Biochemist: The target is EthD, an ethyl tert-butyl ether degradation protein from Alicyclobacillus: MVKMVALFQRPENLPEFLAHYEEVHLPLVRQMPGLRKLELHRMYDARGGEANPFLMAEMYFDSRESLLESMKSPEGRAGGKDLQGFASGLVQIMLADVETEEF

The starting binder is this nanobody, numbered sequentially along its chain: QWQLVESGGGLVQAGGSLRLSCTASGFTIKPYFVGWYRQTAGNEREWVAFITVKGYEYYADSVKGRFTISRDNAKNTVYLQMNSLKPEDTAVYYCAASVFEESSFDIYWGQGTPVTVSS

The two are predicted to dock like this:
């Protein structure tokens, strides 16, 4: 299991950013081939204050190959292009191998 | 035909409270981001508080802990409870409903309600 992680810095116009994220960007993400799970994290500081990054998205795939193929797909490219439009300079993308331990 | 009507503004002493209301007509607020902006003389409108479609509340740093936003979808109304008011909160307050539609971020504005906080 692997995931793509997007960390978002807090924009100055938060309502416009979140409206676009929820109404335009997330629908594109949901169309990515091979996407197994999407987790959205509204972050807050451990001491109760504002967090920055304030938002984290985690997108789960079965394998690194499946993830990379999804990123190259028309749907994945549309999501990436949209991200560079509304979140330019505000997003950091990382990939992670997932090791899970349940209790 | 879409209309947002604010009420509840006025003059208040520092440390006081006001409750702003905004009722929509011609559309329902449920599928929209709804919230409040404010504008001081010579400045652009700045967001103050809003509620996402899923009901998550967000506040500007300057009002967090003092202001509370809420909505009542059945009454097609959004509220802003403003506590511990400061002179810096003096502004015209605008109700807003916003949506992305066909690659455009559209904001429907109310007329604005003046709030003056005297020291």
């Amino acid at each position: 299991m692997v995931k793509m992680v997007a960390l978002f810095q807090r924009p100055e116009n938060l309502p416009e950013f979140l409206a676009h994220y929820e109404e335009v960007h997330l629908p594109l993400v949901r169309q990515m081939p091979g996407l197994r799970k999407l987790e959205l994290h509204r972050m807050y500081d451990a001491r109760g204050g504002e967090a920055n990054p304030f938002l984290m998205a985690e997108m789960y795939f079965d394998s690194r190959e499946s993830l990379l193929e999804s990123m190259k797909s028309p749907e994945g490219r549309a999501g990436g292009k949209d991200l560079q439009g509304f979140a330019s300079g505000l997003v950091q993308i990382m990939l992670a191998d997932v090791e899970t331990e349940e209790f | 035909q879409w209309q947002l009507v604010e009420s509840g503004g006025g003059l208040v002493q520092a440390g006081g409270s006001l409750r702003l209301s905004c009722t929509a007509s011609g559309f329902t607020i449920k599928p929209y981001f709804v919230g409040w902006y404010r504008q001081t003389a010579g400045n652009e409108r700045e967001w103050v508080a809003f509620i996402t479609v899923k009901g998550y509340e967000y506040y500007a740093d300057s009002v967090k802990g003092r202001f509370t936003i809420s909505r009542d979808n059945a009454k097609n109304t959004v509220y802003l409870q403003m506590n511990s008011l400061k002179p810096e909160d003096t502004a015209v307050y605008y109700c807003a409903a916003s949506v992305f539609e066909e690659s455009s971020f559209d904001i429907y504005w109310g007329q604005g309600t003046p709030v003056t906080v005297s020291s």

Structural biologist: All structures and binding effects here are computed rather than measured, and may be mistaken.

Biochemist: The first round changes the binder's CDR2 with F50S and Y58F. What happens?

Structural biologist: A large predicted loss. In the starting design, our template, F50 rests against target L14, P15 and L18, while Y58 touches both leucines and hydrogen-bonds to target R42. The variant has no reliable pose. Serine removes a hydrophobic ring and phenylalanine removes a hydroxyl, so either could be responsible.

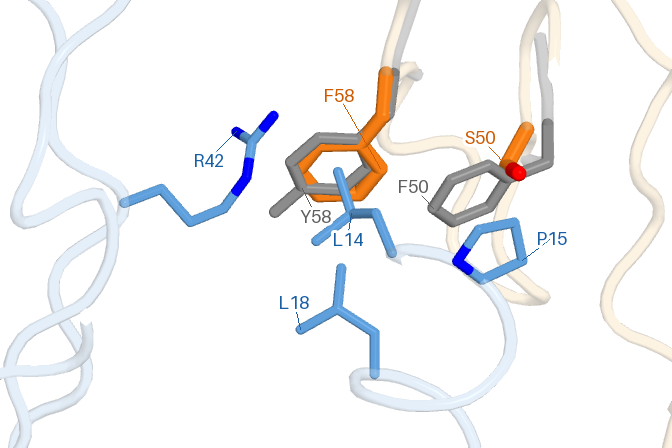
F50S and Y58F are laid onto the template's pose by target L14, P15, L18 and R42, with old side chains gray, new ones orange and target residues blue. Only one of the repeated predictions is pictured each time, with dashes for its possible hydrogen bonds; the text goes by what most predictions agree on, which may be fewer bonds.

Biochemist: What about Y56L, in the same loop?

Structural biologist: Computed binding goes down sharply. Y56 lies against target R42, and with leucine the binder cannot be placed confidently. An aromatic face may suit arginine's flat, charged end better than a branched chain does.

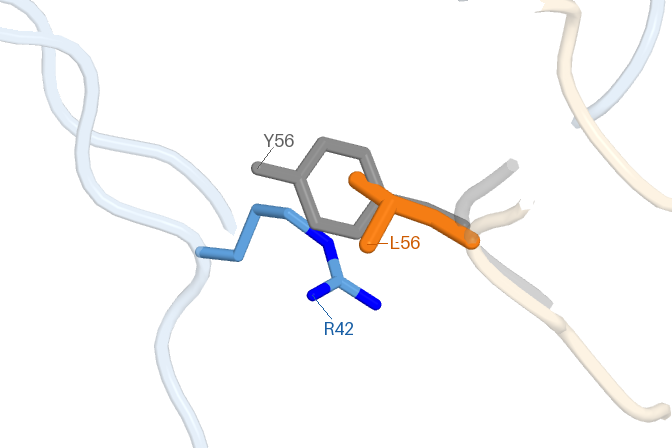
Y56L is overlaid on the template's pose beside target R42.

Biochemist: And T52I in CDR2 with F100I in CDR3?

Structural biologist: Predicted affinity rises, and this becomes the template. T52 leaned on target E22, whereas I52 only grazes L18 and E22. I100 keeps the phenylalanine's contacts with target A19 and H20, trading V24 for E23. Binder K54 also gains a salt bridge to target E22. The pair may fit this target helix better, but neither change can take sole credit.

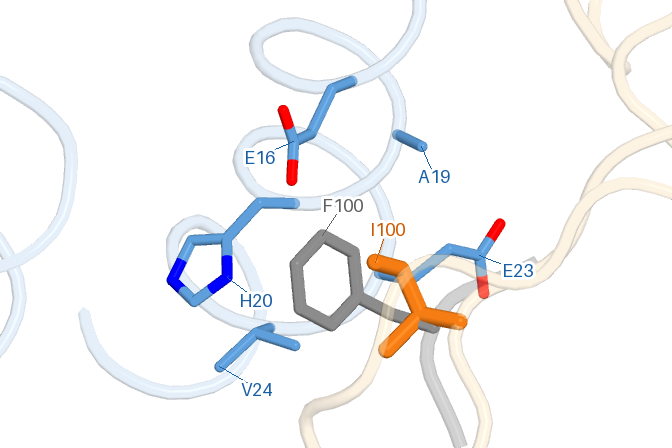
F100I is shown with target E16, A19, H20, E23 and V24.

Biochemist: How do F33W in CDR1 and F50W fare together?

Structural biologist: They are predicted to be very damaging, leaving no dependable pose. F33 covers target L18, A19 and E22, next to the patch under F50. Tryptophan may be too bulky at one or both positions.

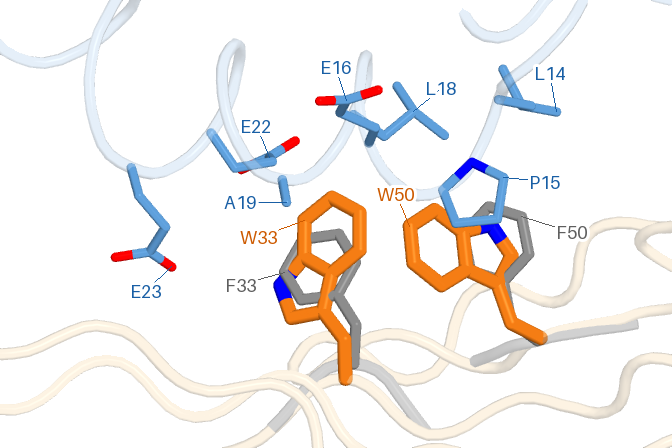
F33W and F50W are placed on the template's pose near target L14, P15, E16, L18, A19, E22 and E23.

Biochemist: What does Y56I do?

Structural biologist: Predicted affinity falls. Isoleucine still touches target R42, but two hydrogen bonds disappear: binder Y58 to target R42, and the binder's Y59 backbone to target R10. Taken with the leucine result, this suggests the tyrosine helps position its neighbours.

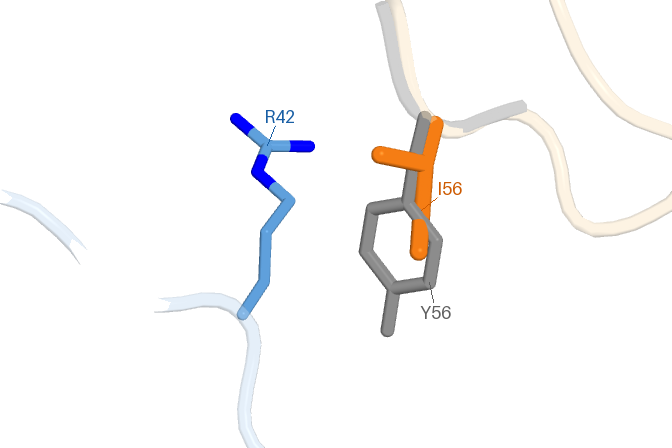
Y56I appears beside target R42.

Biochemist: And K30S, in CDR1?

Structural biologist: It is predicted to be tolerated, with no real change. Neither lysine nor serine makes lasting contact with the target. The template keeps K30.

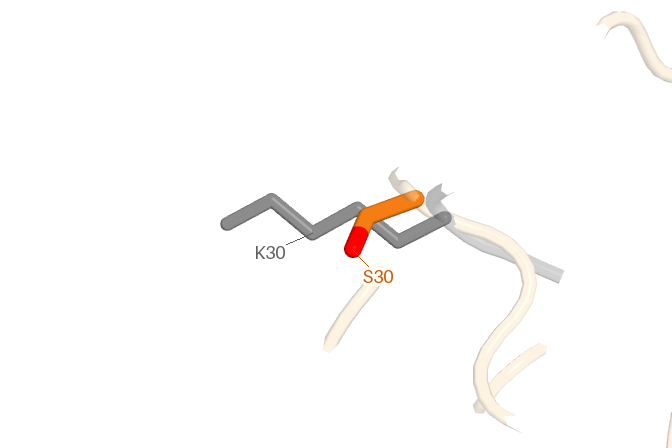
K30S is shown with no target residue close enough to draw.

Biochemist: What comes of Y58K?

Structural biologist: Computed binding drops steeply, and the pose becomes uncertain. Lysine gives up the ring against target L14 and L18, and probably puts positive charge near target R42, where tyrosine had a hydrogen bond.

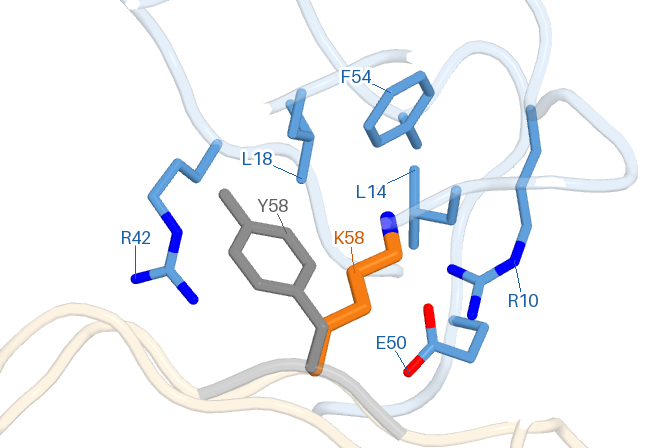
Y58K is overlaid on the template's pose among target R10, L14, L18, R42, E50 and F54.

Biochemist: And Y58W?

Structural biologist: Another large predicted loss, again without a trustworthy pose. Being aromatic seems insufficient here. Tryptophan is wider and lacks the hydroxyl, so it may be unable to fit the target's leucines while bonding to its R42.

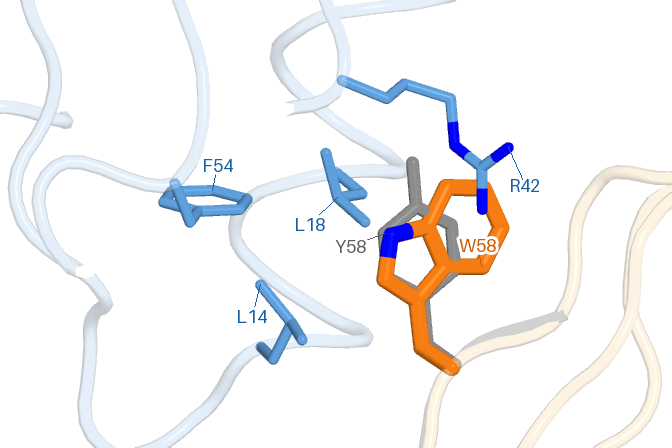
Y58W is set on the template's pose with target L14, L18, R42 and F54.

Biochemist: This round brings V99R, in CDR3. What is the result?

Structural biologist: A predicted gain, and the template takes it. Valine had no persistent target contact. Arginine just brushes target E23, and the backbone of binder I100 gains a hydrogen bond to that glutamate. A positive charge plausibly suits this acidic stretch, though the benefit may come through how the loop sits.

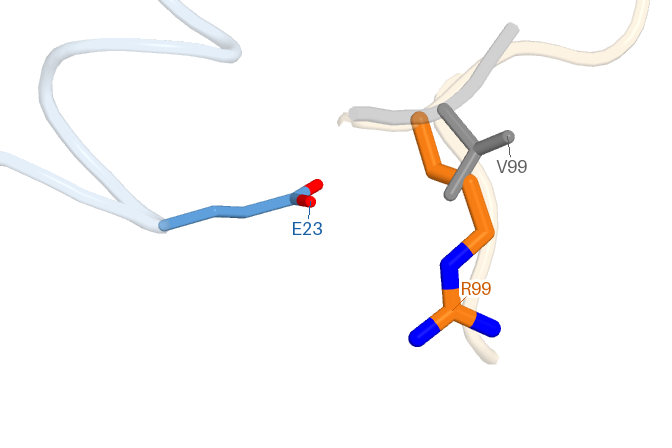
V99R is shown next to target E23.

Biochemist: What about F33S with Y58L?

Structural biologist: Predicted affinity falls a long way, and no convincing pose emerges. Serine offers little to replace the ring against target L18, A19 and E22, while leucine cannot make tyrosine's hydrogen bond to target R42. Their effects cannot be separated.

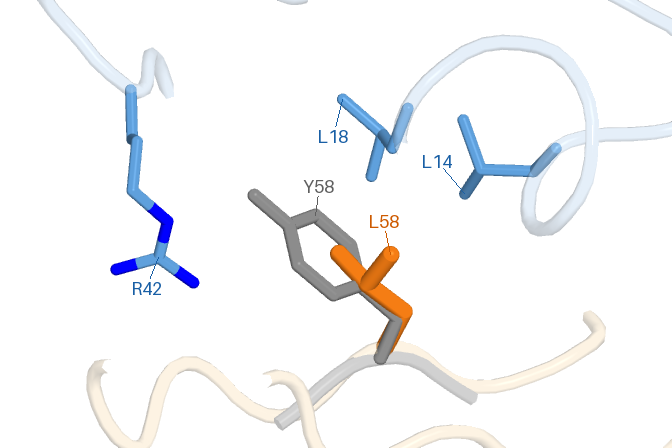
Y58L is laid onto the template's pose beside target L14, L18 and R42.

Biochemist: And F33L with Y56N?

Structural biologist: That pair is predicted to be severely damaging, with the binder's placement unresolved. It removes one ring from the target helix and another from target R42. The earlier losses at binder position 56 make Y56N a suspect, so this says little about F33L alone.

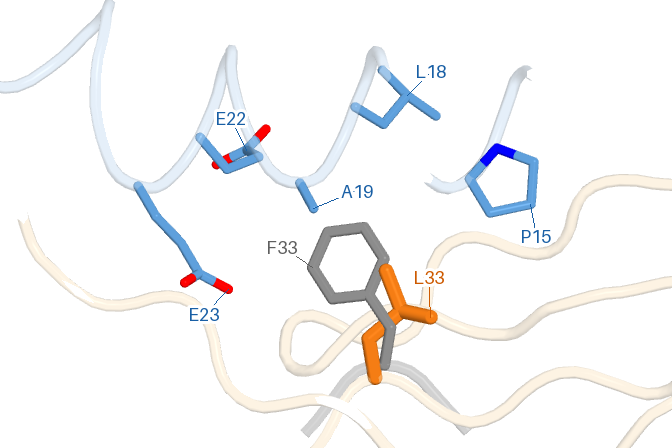
F33L is overlaid on the template's pose with target P15, L18, A19, E22 and E23.

Biochemist: How does R99G compare with the template?

Structural biologist: Computed binding goes far down. The light touch on target E23 disappears, along with the hydrogen bond from the binder's I100 backbone. Binder F33 also shifts from target L18 to P15. Glycine may loosen the loop besides removing the charge, so arginine appears to matter more than its slight contact suggests.

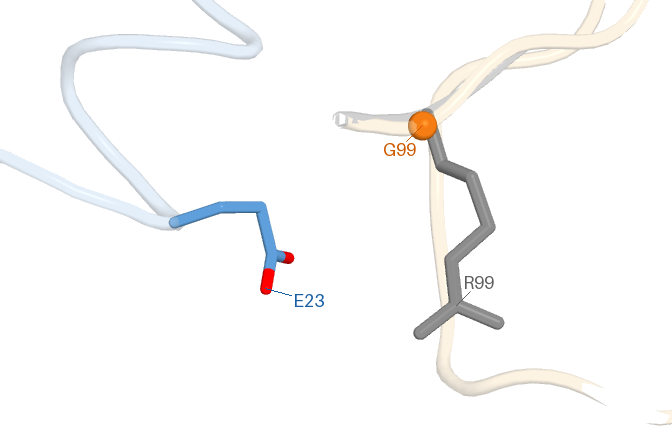
R99G appears with target E23.

Biochemist: What does F33M do?

Structural biologist: It is predicted to be advantageous and joins the template. Methionine keeps the contacts with target L18 and A19, and reaches P15 instead of E22. Binder I52 now settles against target E22, and binder K54 no longer sits near the like-charged target R30. A flexible hydrophobic chain may follow the helix surface better than a rigid ring.

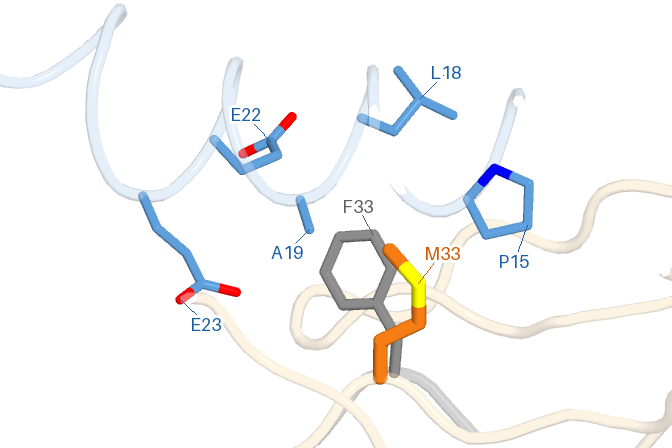
F33M is shown among target P15, L18, A19, E22 and E23.

Biochemist: And F50M together with I100V?

Structural biologist: Predicted affinity falls sharply, with no reliable pose. In the template, I100 spans target A19, H20, E23 and V24, and F50 covers target L14, P15 and L18. Valine's shorter reach, the missing ring, or both could explain it.

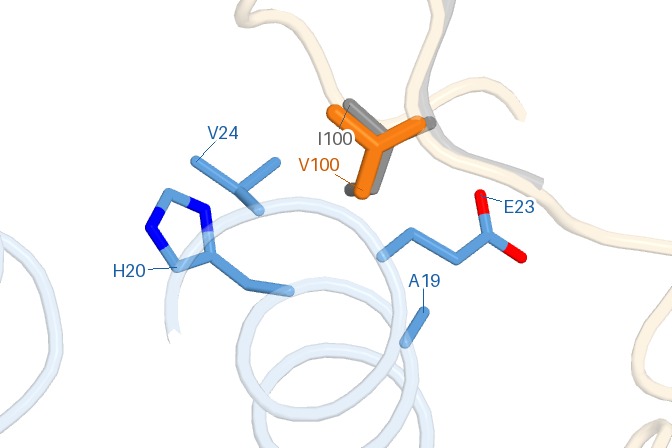
I100V is shown with target A19, H20, E23 and V24.

Biochemist: What happens with E57T, in CDR2?

Structural biologist: Computed binding stays about level, and the template keeps E57. Its backbone hydrogen bond to target R42 is absent with threonine, and binder K54 comes near the positive target residues R30 and R42. Those shifts look unfavorable, so the contacts don't explain the result.

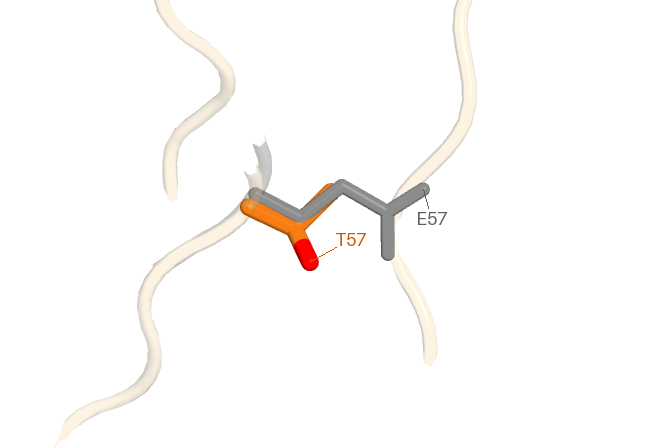
E57T is shown with no target residue within drawing distance.

Biochemist: And F105I, in CDR3?

Structural biologist: A large predicted loss. F105 lies across target P15, E16 and A19, and the variant cannot be positioned with confidence. Isoleucine is also hydrophobic, so the ring's breadth is probably what counts.

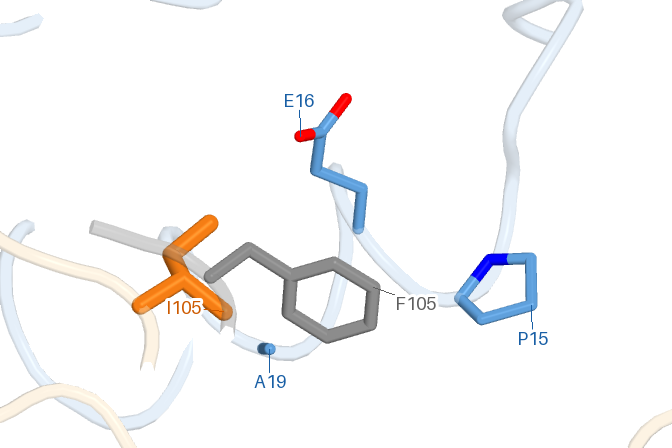
F105I appears beside target P15, E16 and A19.

Biochemist: Which design comes out best overall?

Structural biologist: The one carrying F33M, T52I, V99R and F100I. Its predicted binding is far better than the starting design's, with moderate confidence in the modelled interface. Its sequence is: QWQLVESGGGLVQAGGSLRLSCTASGFTIKPYMVGWYRQTAGNEREWVAFIIVKGYEYYADSVKGRFTISRDNAKNTVYLQMNSLKPEDTAVYYCAASRIEESSFDIYWGQGTPVTVSS

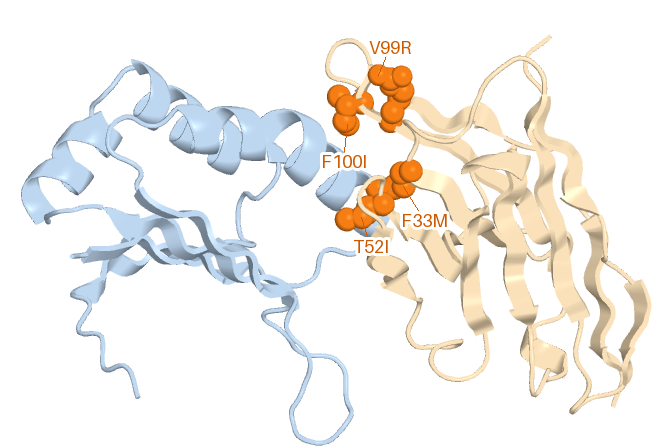
The whole final complex shows the target in pale blue and the binder in pale orange, with side chains that differ from the start as orange spheres.

Biochemist: So what does this target want from a binder?

Structural biologist: The predictions favor hydrophobic cover along the target helix from L14 to V24. On the binder, that means rings at W47, F50 and F105, flexible methionine at 33, and isoleucines at 52 and 100, which are supported only as a pair. Beside target R42, they favor tyrosines at binder 56 and 58, the first for packing and the second for a hydrogen bond plus contact with the target's leucines.

They also favor positive binder residues near the target's acids: K54 by E22, R99 by E23 and K64 by E50. The case for W47, K54 and K64 rests on modelled contacts alone.

They argue against replacing either tyrosine, putting glycine at 99 or swapping F105 for isoleucine. F50 is safest kept too, since every pair of changes that alters it brings a large predicted loss.